Mutating a nanobody against HypA

The surface that the binder covered lay on hydrogenase maturation factor HypA from Bacteroidota. It took in a helix near the N terminus, the loop and strand that follow, and the end of another helix with its adjoining loop.

The target sequence: MHEFSLASEVVKIAAEEAAKNNARLVSEIAVEVGDLSGVDTGAFQSAMEILSEGSILDKARLNIIRIKGKGFCQSCNLEFEMDHRIDACPVCNSFPSEIRGGYEFRVVSLTIEEVQDETFMIQKHKRS

The starting nanobody (VHH): EVQLVESGGGLVQAGGSLRLSCVASGITFNDYMNAWYRQPPGNERDWVATIIKDIEVYADSVKGRFTVSRDNAKNTLYLQMNSLEPEDTATYYCWDAYNNIWGQGTLVTVSS

Backbone model:
Amino acid sequence: MHEFSLASEVVKIAAEEAAKNNARLVSEIAVEVGDLSGVDTGAFQSAMEILSEGSILDKARLNIIRIKGKGFCQSCNLEFEMDHRIDACPVCNSFPSEIRGGYEFRVVSLTIEEVQDETFMIQKHKRS
Amino acid sequence: EVQLVESGGGLVQAGGSLRLSCVASGITFNDYMNAWYRQPPGNERDWVATIIKDIEVYADSVKGRFTVSRDNAKNTLYLQMNSLEPEDTATYYCWDAYNNIWGQGTLVTVSS
């Protein structure tokens, strides 16, 4: 999976959400990345910087939230942490029968500063 | 003096097309964020489309029918509106996020 394509999708999601919320500034983008996802976080961060340069997203801090890999061994009835997709059950050395976590890649939050527009608020009688 | 001036609005039949323009003066459009919003009569302002650098993003209601673009040499933001529906009737506003400046709006009326 090419990290540049992942970054392009994240920037699109962030831009869409920022626009929906009348953002003037994005200060942080939080992304969950599973340990088993295969994402190179350094390459992903570099791609984000390139795609966001000179835009509202340029100064946004990328907050990468790592999610541990989790495997389940049916034979041992045991959930265990995985650092790599090839990790095996620590008791019986069998491959897990199920992967229960670690493949995540998703935008979970944006931190924004909203625009204030007195004209729109008066017309809409809106509560913020 | 800094201002944004929209043009290109008018009355159009359902299924028709219009192209809106927003010309900036006193500032220069660049790679930052510019957007189109619309306010239907008697309703809240809704987001329509945003352009950041070369990335275009759209509200679900207009995706596939509207295209936002920016010509920095002409200092102009565009909104191409195709397959117009009566629900697209609104005053359309241009926004420059960097300076937090809105245009005065241009009215689009789509008749059945």

Residues are numbered sequentially along each chain, not by an antibody scheme. All structures and binding effects here, however plausible, were computed rather than measured. Each trial mutated the best design so far, called the template, and was compared with it.

In trial 1, the p.Trp95Ile variant was predicted to bind less avidly than the template. The mutation replaced a broad aromatic ring in the binder's CDR3 with a smaller, branched side chain. Neither design had a reliable placement on HypA, so contacts could not explain the difference. Trp95 stayed.

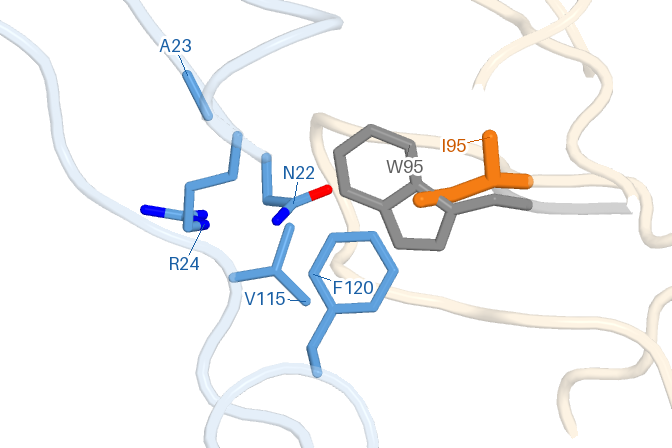
The p.Trp95Ile site near target Asn22, Ala23 and Arg24, with the old side chain gray, the new one orange and target residues blue. These views use one predicted model apiece and draw its polar contacts as dashes; the discussion ignores those that don't recur across predictions.

Introduced in trial 2, p.Tyr32Phe produced a predicted gain in binding. Removing the hydroxyl from this CDR1 ring gave a design with a well-defined position on the target. Phe32 lay against target Ser55 and Ile56, and its backbone hydrogen-bonded to the backbones of target Gly54 and Ile56. The less polar ring may have suited Ile56 in this particular design, although backbone bonds are open to either residue. This variant became the template.

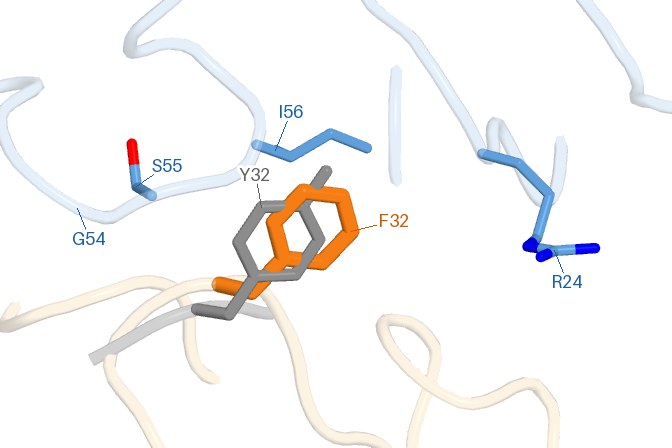
The p.Tyr32Phe site with target Arg24, Gly54, Ser55 and Ile56.

Trial 3 brought p.Phe32Tyr+p.Asp54Val+p.Val57Gly, which tended to worsen modelled binding greatly. In the template, Phe32 had held the target loop around Ile56, and Val57 in CDR2 had rested on the target helix at Ala15 and Glu16. Binder Asp54 had no lasting contact. The variant could not be placed with confidence, and the loss could not be assigned to any one mutation.

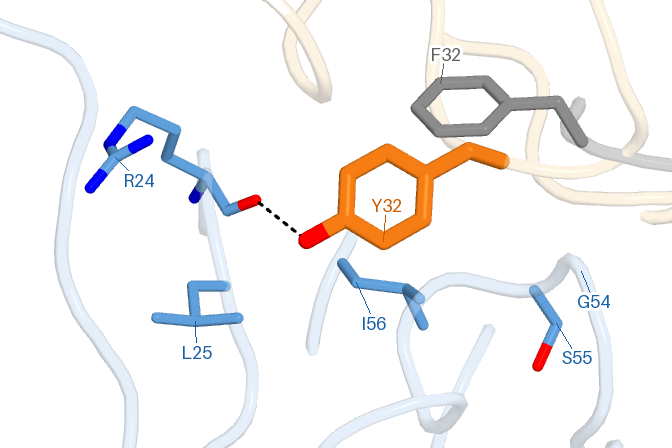
The p.Phe32Tyr site with target Arg24, Leu25 and Gly54 to Ile56.

With p.Asp31Tyr+p.Tyr98Ile in trial 4, binding was expected to decrease sharply. Asp31 in CDR1 had sat against target Gly54, while Tyr98 in CDR3 had only grazed target Arg24. No dependable complex emerged. A large ring may have fitted poorly beside the target loop, but the two mutations were not separated, and Phe32 remained the only change carried forward.

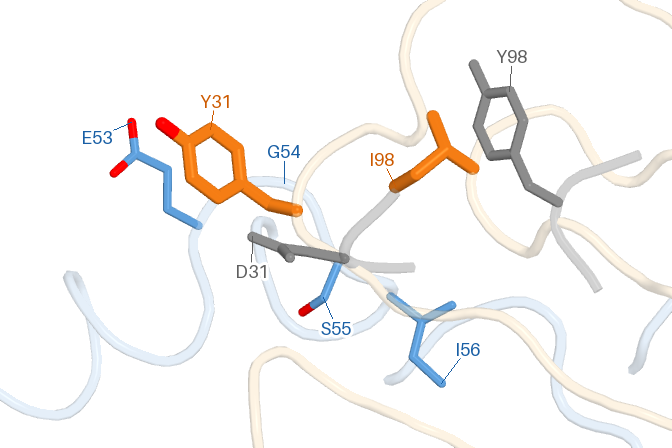
The p.Asp31Tyr and p.Tyr98Ile mutations, shown with target Glu53 to Ile56.

In trial 5, the affinity of p.Ile52Ala+p.Asn100Ile was estimated to be close to the template's. The binder, however, sat differently. Ile52 in CDR2 had packed against target Ala15 and Ile56, whereas Ala52 merely brushed target Leu51. Asn100 in CDR3 had lain against target Arg24, whereas Ile100 reached target Ala15, Glu16, Ala19 and Ile56. One isoleucine had apparently taken over the greasy patch vacated by the other. The template was kept.

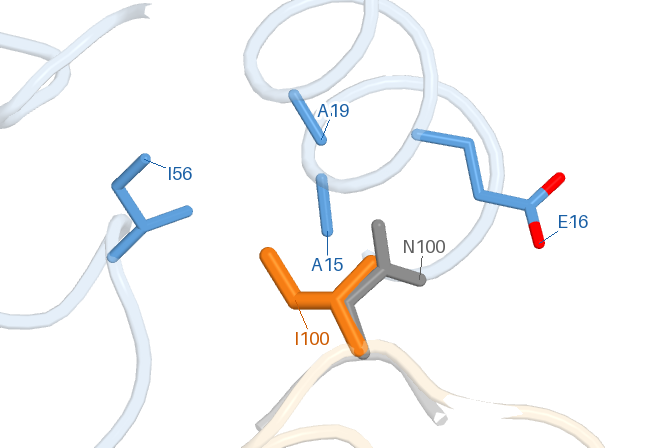
The p.Asn100Ile site with target Ala15, Glu16, Ala19 and Ile56, the old binder laid onto the new pose.

The p.Asp31Thr+p.Val57Glu variant of trial 6 was likely to bind far less avidly than the template. The contacts of binder Asp31 with target Gly54, and of binder Val57 with target Ala15 and Glu16, gave way to an uncertain placement. Glu57 would have brought a negative charge close to the target's Glu16. Repulsion was therefore plausible, though Thr31 may also have contributed.

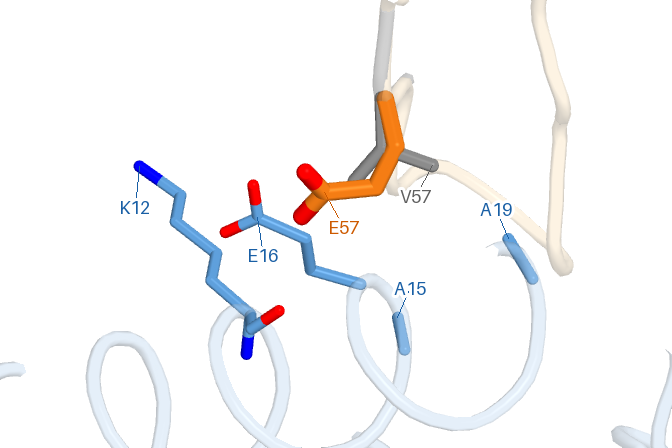
The p.Val57Glu site, laid onto the earlier pose, with target Lys12, Ala15, Glu16 and Ala19.

In trial 7, p.Asp31His+p.Met33Ile+p.Ala97Glu produced a large predicted loss in binding, and no trustworthy complex. In the template, binder Asp31 had touched target Gly54, Met33 in CDR1 had packed against target Ile56, and the backbone of Ala97 in CDR3 had hydrogen-bonded to target Arg24. A glutamate near an arginine might suggest a salt bridge, but no benefit appeared in this combination. Branched isoleucine may also have fitted less easily than flexible methionine.

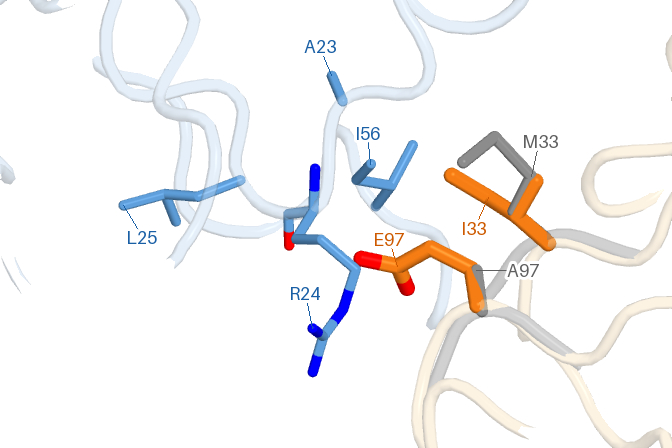
The p.Met33Ile and p.Ala97Glu sites, laid onto the earlier pose, with target Ala23, Arg24, Leu25 and Ile56.

Trial 8 combined p.Lys53Phe+p.Trp95Ser, which tended to weaken computed binding severely. Lys53 in CDR2 had lain along target Glu53 and hydrogen-bonded to the backbone of target Ile50 and Glu53. Binder Trp95 had covered target Asn22. Phenylalanine cannot donate such bonds, and serine offers little packing surface, so either change could have cost the variant its defined position.

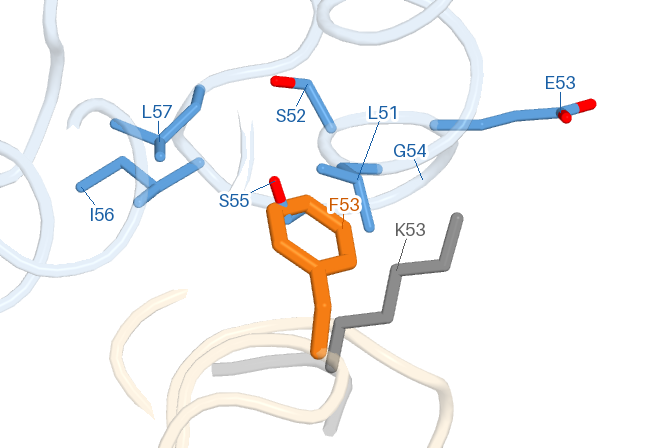
The p.Lys53Phe site, laid onto the earlier pose, with target Leu51 to Leu57.

With p.Val57Gly alone in trial 9, binding was expected to fall far below that of the template. Glycine removed the binder side chain that had rested on target Ala15 and Glu16, and the placement became unreliable. This template seemed to depend on that packing, or on the stiffness that valine gave CDR2. The mutation was enough to account for the result of trial 3.

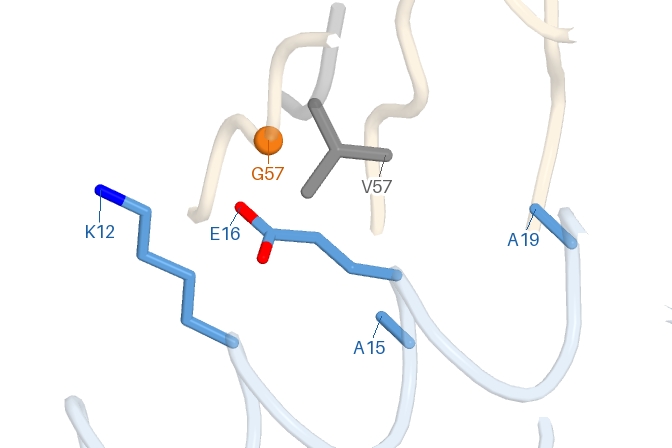
The p.Val57Gly site with target Lys12, Ala15, Glu16 and Ala19.

In trial 10, the affinity of p.Phe32Tyr+p.Asn34Asp+p.Val57Gly was estimated to be far higher than the template's. Binder Tyr32 kept the packing on target Ser55 and Ile56 and the backbone bond to Ile56, but lost the bond to Gly54. It also packed against target Arg24 and hydrogen-bonded to that residue's backbone, which phenylalanine's side chain cannot do. Binder Gly57 only skimmed target Lys12 and Glu16, where valine had rested on Ala15 and Glu16. Elsewhere, binder Met33 and Tyr37 gained contact with target Ala19, and binder Thr50 with target Ala15.

Position 34 in CDR1 made no persistent target contact as either asparagine or aspartate. Yet Tyr32 and Gly57 had fared badly in trial 3, which had Val54 and lacked Asp34. Asp34 may have acted indirectly, perhaps on loop shape, but it was never tried alone and the contacts did not explain its role. The effect of a mutation evidently depended on its companions. This variant became the template.

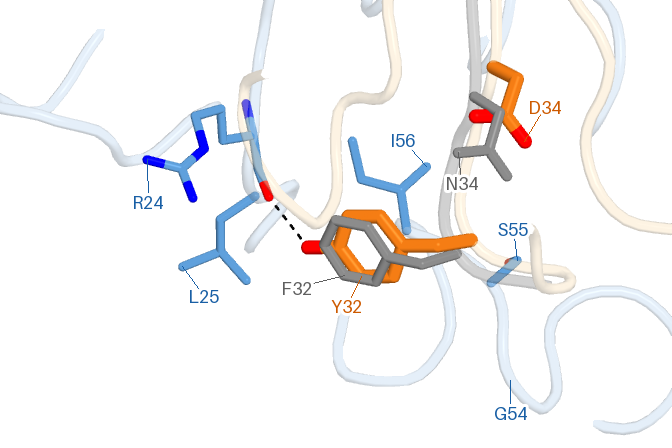
The p.Phe32Tyr and p.Asn34Asp sites with target Arg24, Leu25 and Gly54 to Ile56.

The p.Lys53Asn variant of trial 11 was predicted to bind much less avidly than the template. Binder Lys53 had hydrogen-bonded to the backbone of target Ile50 and Glu53 and lain against Glu53 and Ser55. With asparagine, no convincing complex formed. Backbone carbonyls at the end of a helix welcome a positive group, and asparagine probably lacked both the reach and the charge to serve them.

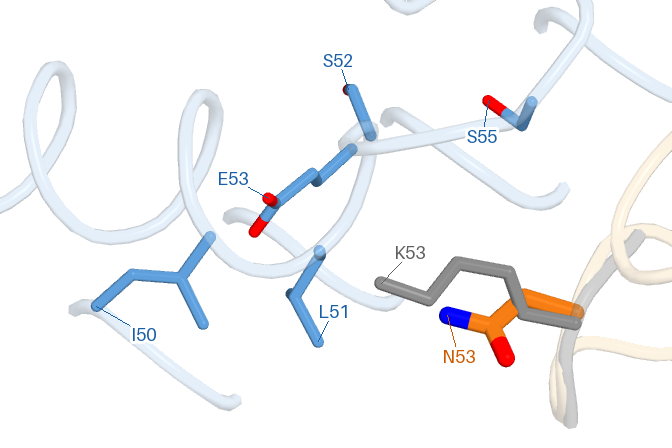
The p.Lys53Asn site, laid onto the earlier pose, with target Ile50 to Glu53 and Ser55.

Introduced in trial 12, p.Ala97Leu produced a steep drop in predicted binding and left the binder without a clear position. Binder Ala97 had hydrogen-bonded to target Arg24 through its backbone. Leucine has the same backbone, so its bulk was the likelier problem, perhaps preventing CDR3 from approaching closely. That reading also fitted the glutamate of trial 7.

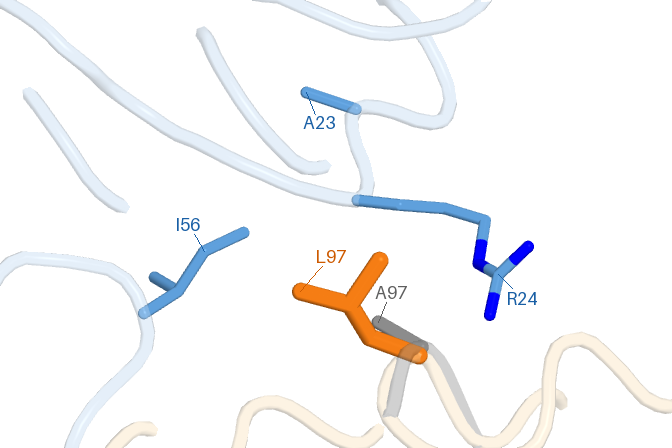
The p.Ala97Leu site, laid onto the earlier pose, with target Ala23, Arg24 and Ile56.

Trial 13 brought p.Gly57Arg, which tended to worsen modelled binding markedly. Binder Gly57 had lain lightly against target Lys12 and Glu16, and with arginine the placement was lost. Any attraction to Glu16 may have been outweighed by crowding against the helix or by repulsion from Lys12. Neither long, charged residue tried here had been accommodated.

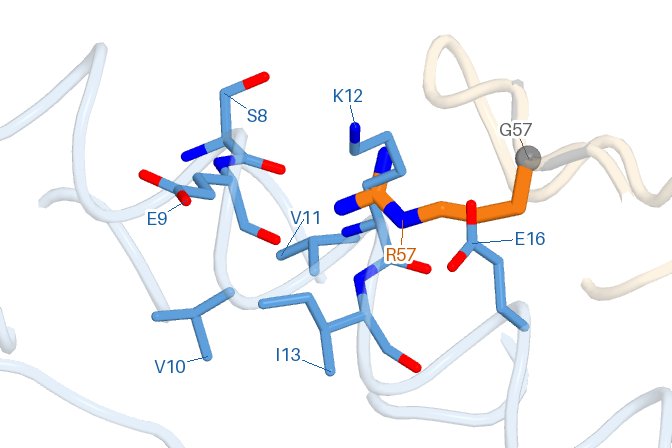
The p.Gly57Arg site, laid onto the earlier pose, with target Ser8 to Ile13 and Glu16.

With p.Trp95Leu in trial 14, binding was expected to decrease greatly. Binder Trp95 had packed against target Asn22 and Arg24, whereas the leucine variant had no reliable position. Amide and guanidinium groups can lie well against a flat ring, so hydrophobicity alone was probably insufficient. This agreed with the poorer predictions for the variants carrying isoleucine or serine here.

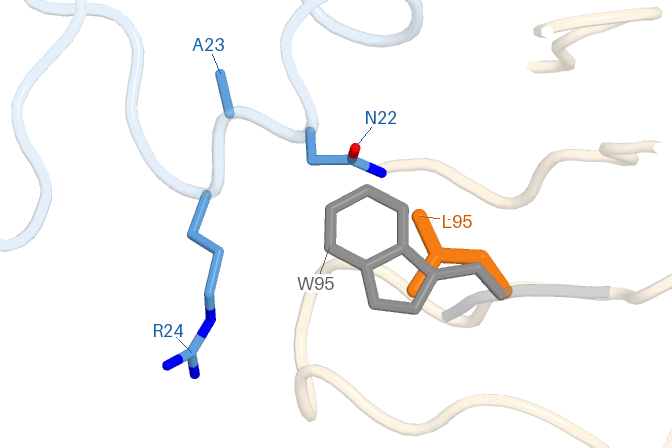
The p.Trp95Leu site, laid onto the earlier pose, with target Asn22, Ala23 and Arg24.

In trial 15, the affinity of p.Met33Arg+p.Lys53Phe+p.Tyr58Phe was estimated to be far lower than the template's, with no secure placement. Binder Met33 had nestled among target Ala18, Ala19 and Ile56, an unpromising setting for a charge. Phe53 again removed the lysine's hydrogen bonds to the target backbone. Tyr58 in CDR2 had bonded to target Glu16 through its own backbone, so its hydroxyl seemed the smallest loss, although the effects were not separated.

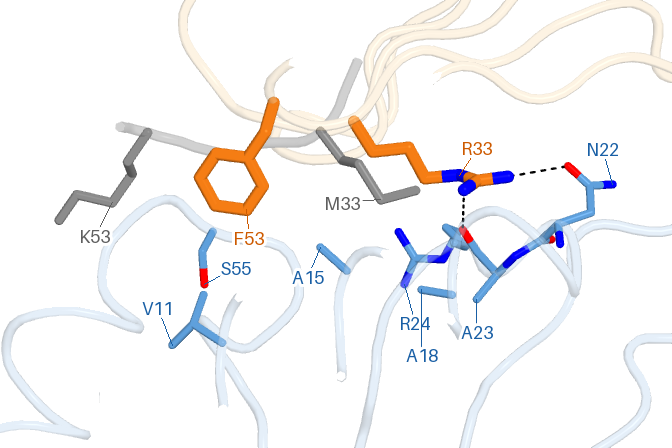
The p.Met33Arg and p.Lys53Phe sites with target Val11, Ala15, Ala18, Asn22 to Arg24 and Ser55.

The p.Ile52His variant of trial 16 was likely to bind far less avidly than the template. Binder Ile52 had fitted among target Val11, Ala15, Ser55 and Leu57, a mostly nonpolar patch between helix and loop. Histidine gave no credible complex, presumably because its rigid, polar ring suited neither the shape nor the chemistry there.

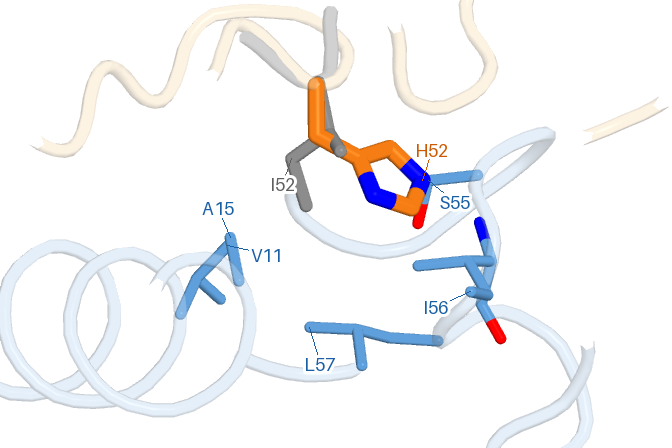
The p.Ile52His site, laid onto the earlier pose, with target Val11, Ala15 and Ser55 to Leu57.

In trial 17, p.Tyr32Leu+p.Met33Leu produced a large computed loss in binding and an undefined placement. Binder Tyr32 had spanned target Arg24, Ser55 and Ile56, bonding to the backbone of Arg24 and Ile56, while binder Met33 had packed against target Ala18, Ala19 and Ile56. Leucine lacks the ring and hydroxyl of the first and the slender reach of the second. Either loss could have mattered.

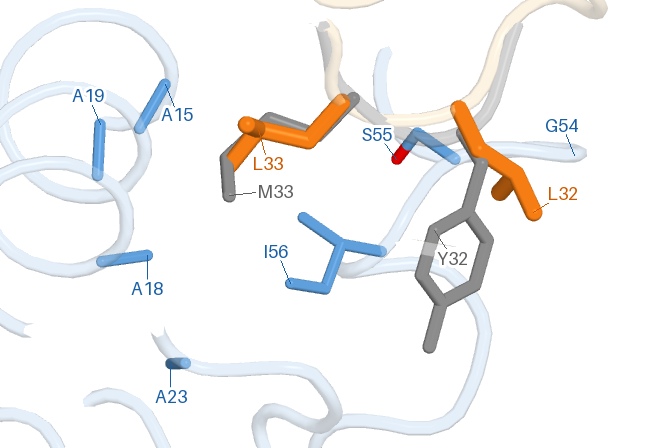
The p.Tyr32Leu and p.Met33Leu sites, laid onto the earlier pose, with target Ala15, Ala18, Ala19, Ala23 and Gly54 to Ile56.

Trial 18 combined p.Ile52Val+p.Asp54Val, which tended to improve predicted binding. Binder Val52 kept the contact with target Ala15 and gained Ile56, while giving up Val11, Ser55 and Leu57. Binder position 54 made no lasting contact before or after. The shorter Val52 may have seated more comfortably, or removing Asp54 may have reduced repulsion from the target's glutamates, but neither mutation was isolated. This variant became the template.

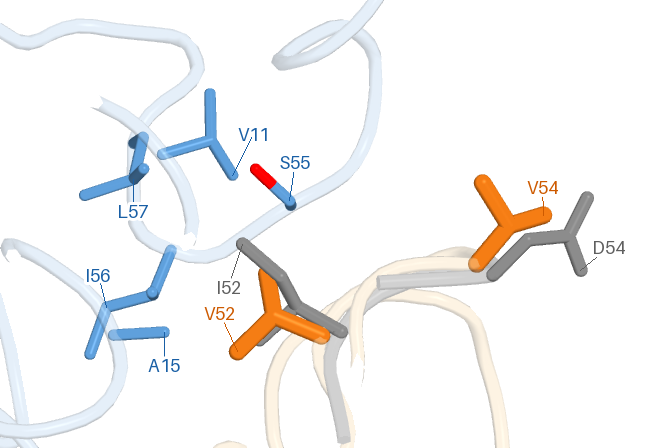
The p.Ile52Val and p.Asp54Val sites with target Val11, Ala15 and Ser55 to Leu57.

With p.Tyr58Arg+p.Tyr98Asp in trial 19, binding was expected to decrease sharply. The backbones of binder Tyr58 and Tyr98 had hydrogen-bonded to target Glu16 and Arg24, respectively. Each new side chain was opposite in charge to its target neighbor, yet no dependable complex resulted. The tyrosines may have helped to shape their loops, though the contacts did not settle this.

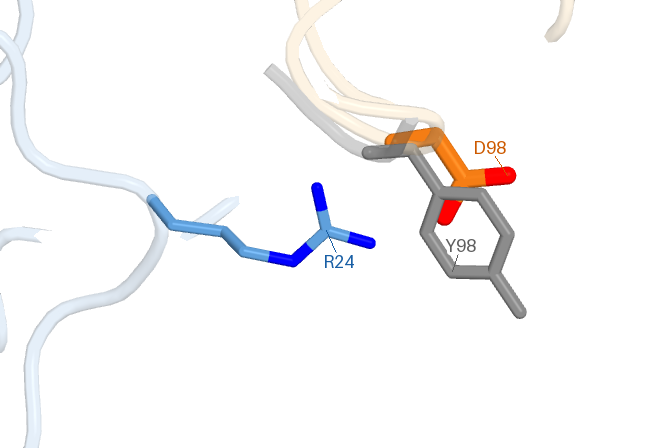
The p.Tyr98Asp site with target Arg24.

The best design overall came from trial 18 and was predicted to bind far better than the start, with a confidently modelled interface. It carried p.Asn34Asp+p.Ile52Val+p.Asp54Val+p.Val57Gly, position 32 having returned to tyrosine.

Its sequence: EVQLVESGGGLVQAGGSLRLSCVASGITFNDYMDAWYRQPPGNERDWVATIVKVIEGYADSVKGRFTVSRDNAKNTLYLQMNSLEPEDTATYYCWDAYNNIWGQGTLVTVSS

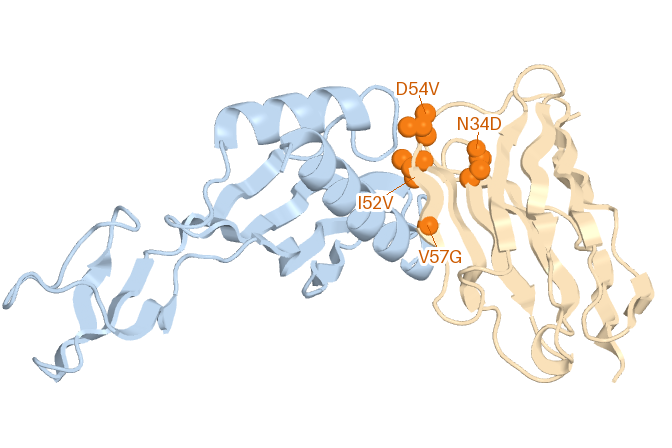
The whole final complex, with the target pale blue, the binder pale orange and side chains that differ from the start as orange spheres.

The predictions favored a binder that covered target Ala15, Ala18, Ala19 and Ile56 with modest nonpolar side chains, supplied by Met33 and Val52, with Thr50 alongside. They favored an aromatic ring at binder position 32, finally a tyrosine bridging target Arg24 and Ile56, and tryptophan at position 95 against target Asn22 and Arg24. They also favored the long, positive Lys53, bonded to the backbone of target Ile50 and Glu53.

Around these, binder Ala97 and Tyr98 made backbone bonds to target Arg24, as Tyr58 did to target Glu16. Binder Ile55 and the framework residues Tyr37, Trp47 and Trp102 extended the cover from target Ser8 to Asn22, though none was varied. The predictions disfavored bulk at binder position 97, long charged residues at 57, a polar ring at 52, and replacement of Lys53 or Trp95. Charges placed beside opposite target charges brought no predicted gain, and Gly57 was favored only when it arrived together with Tyr32 and Asp34.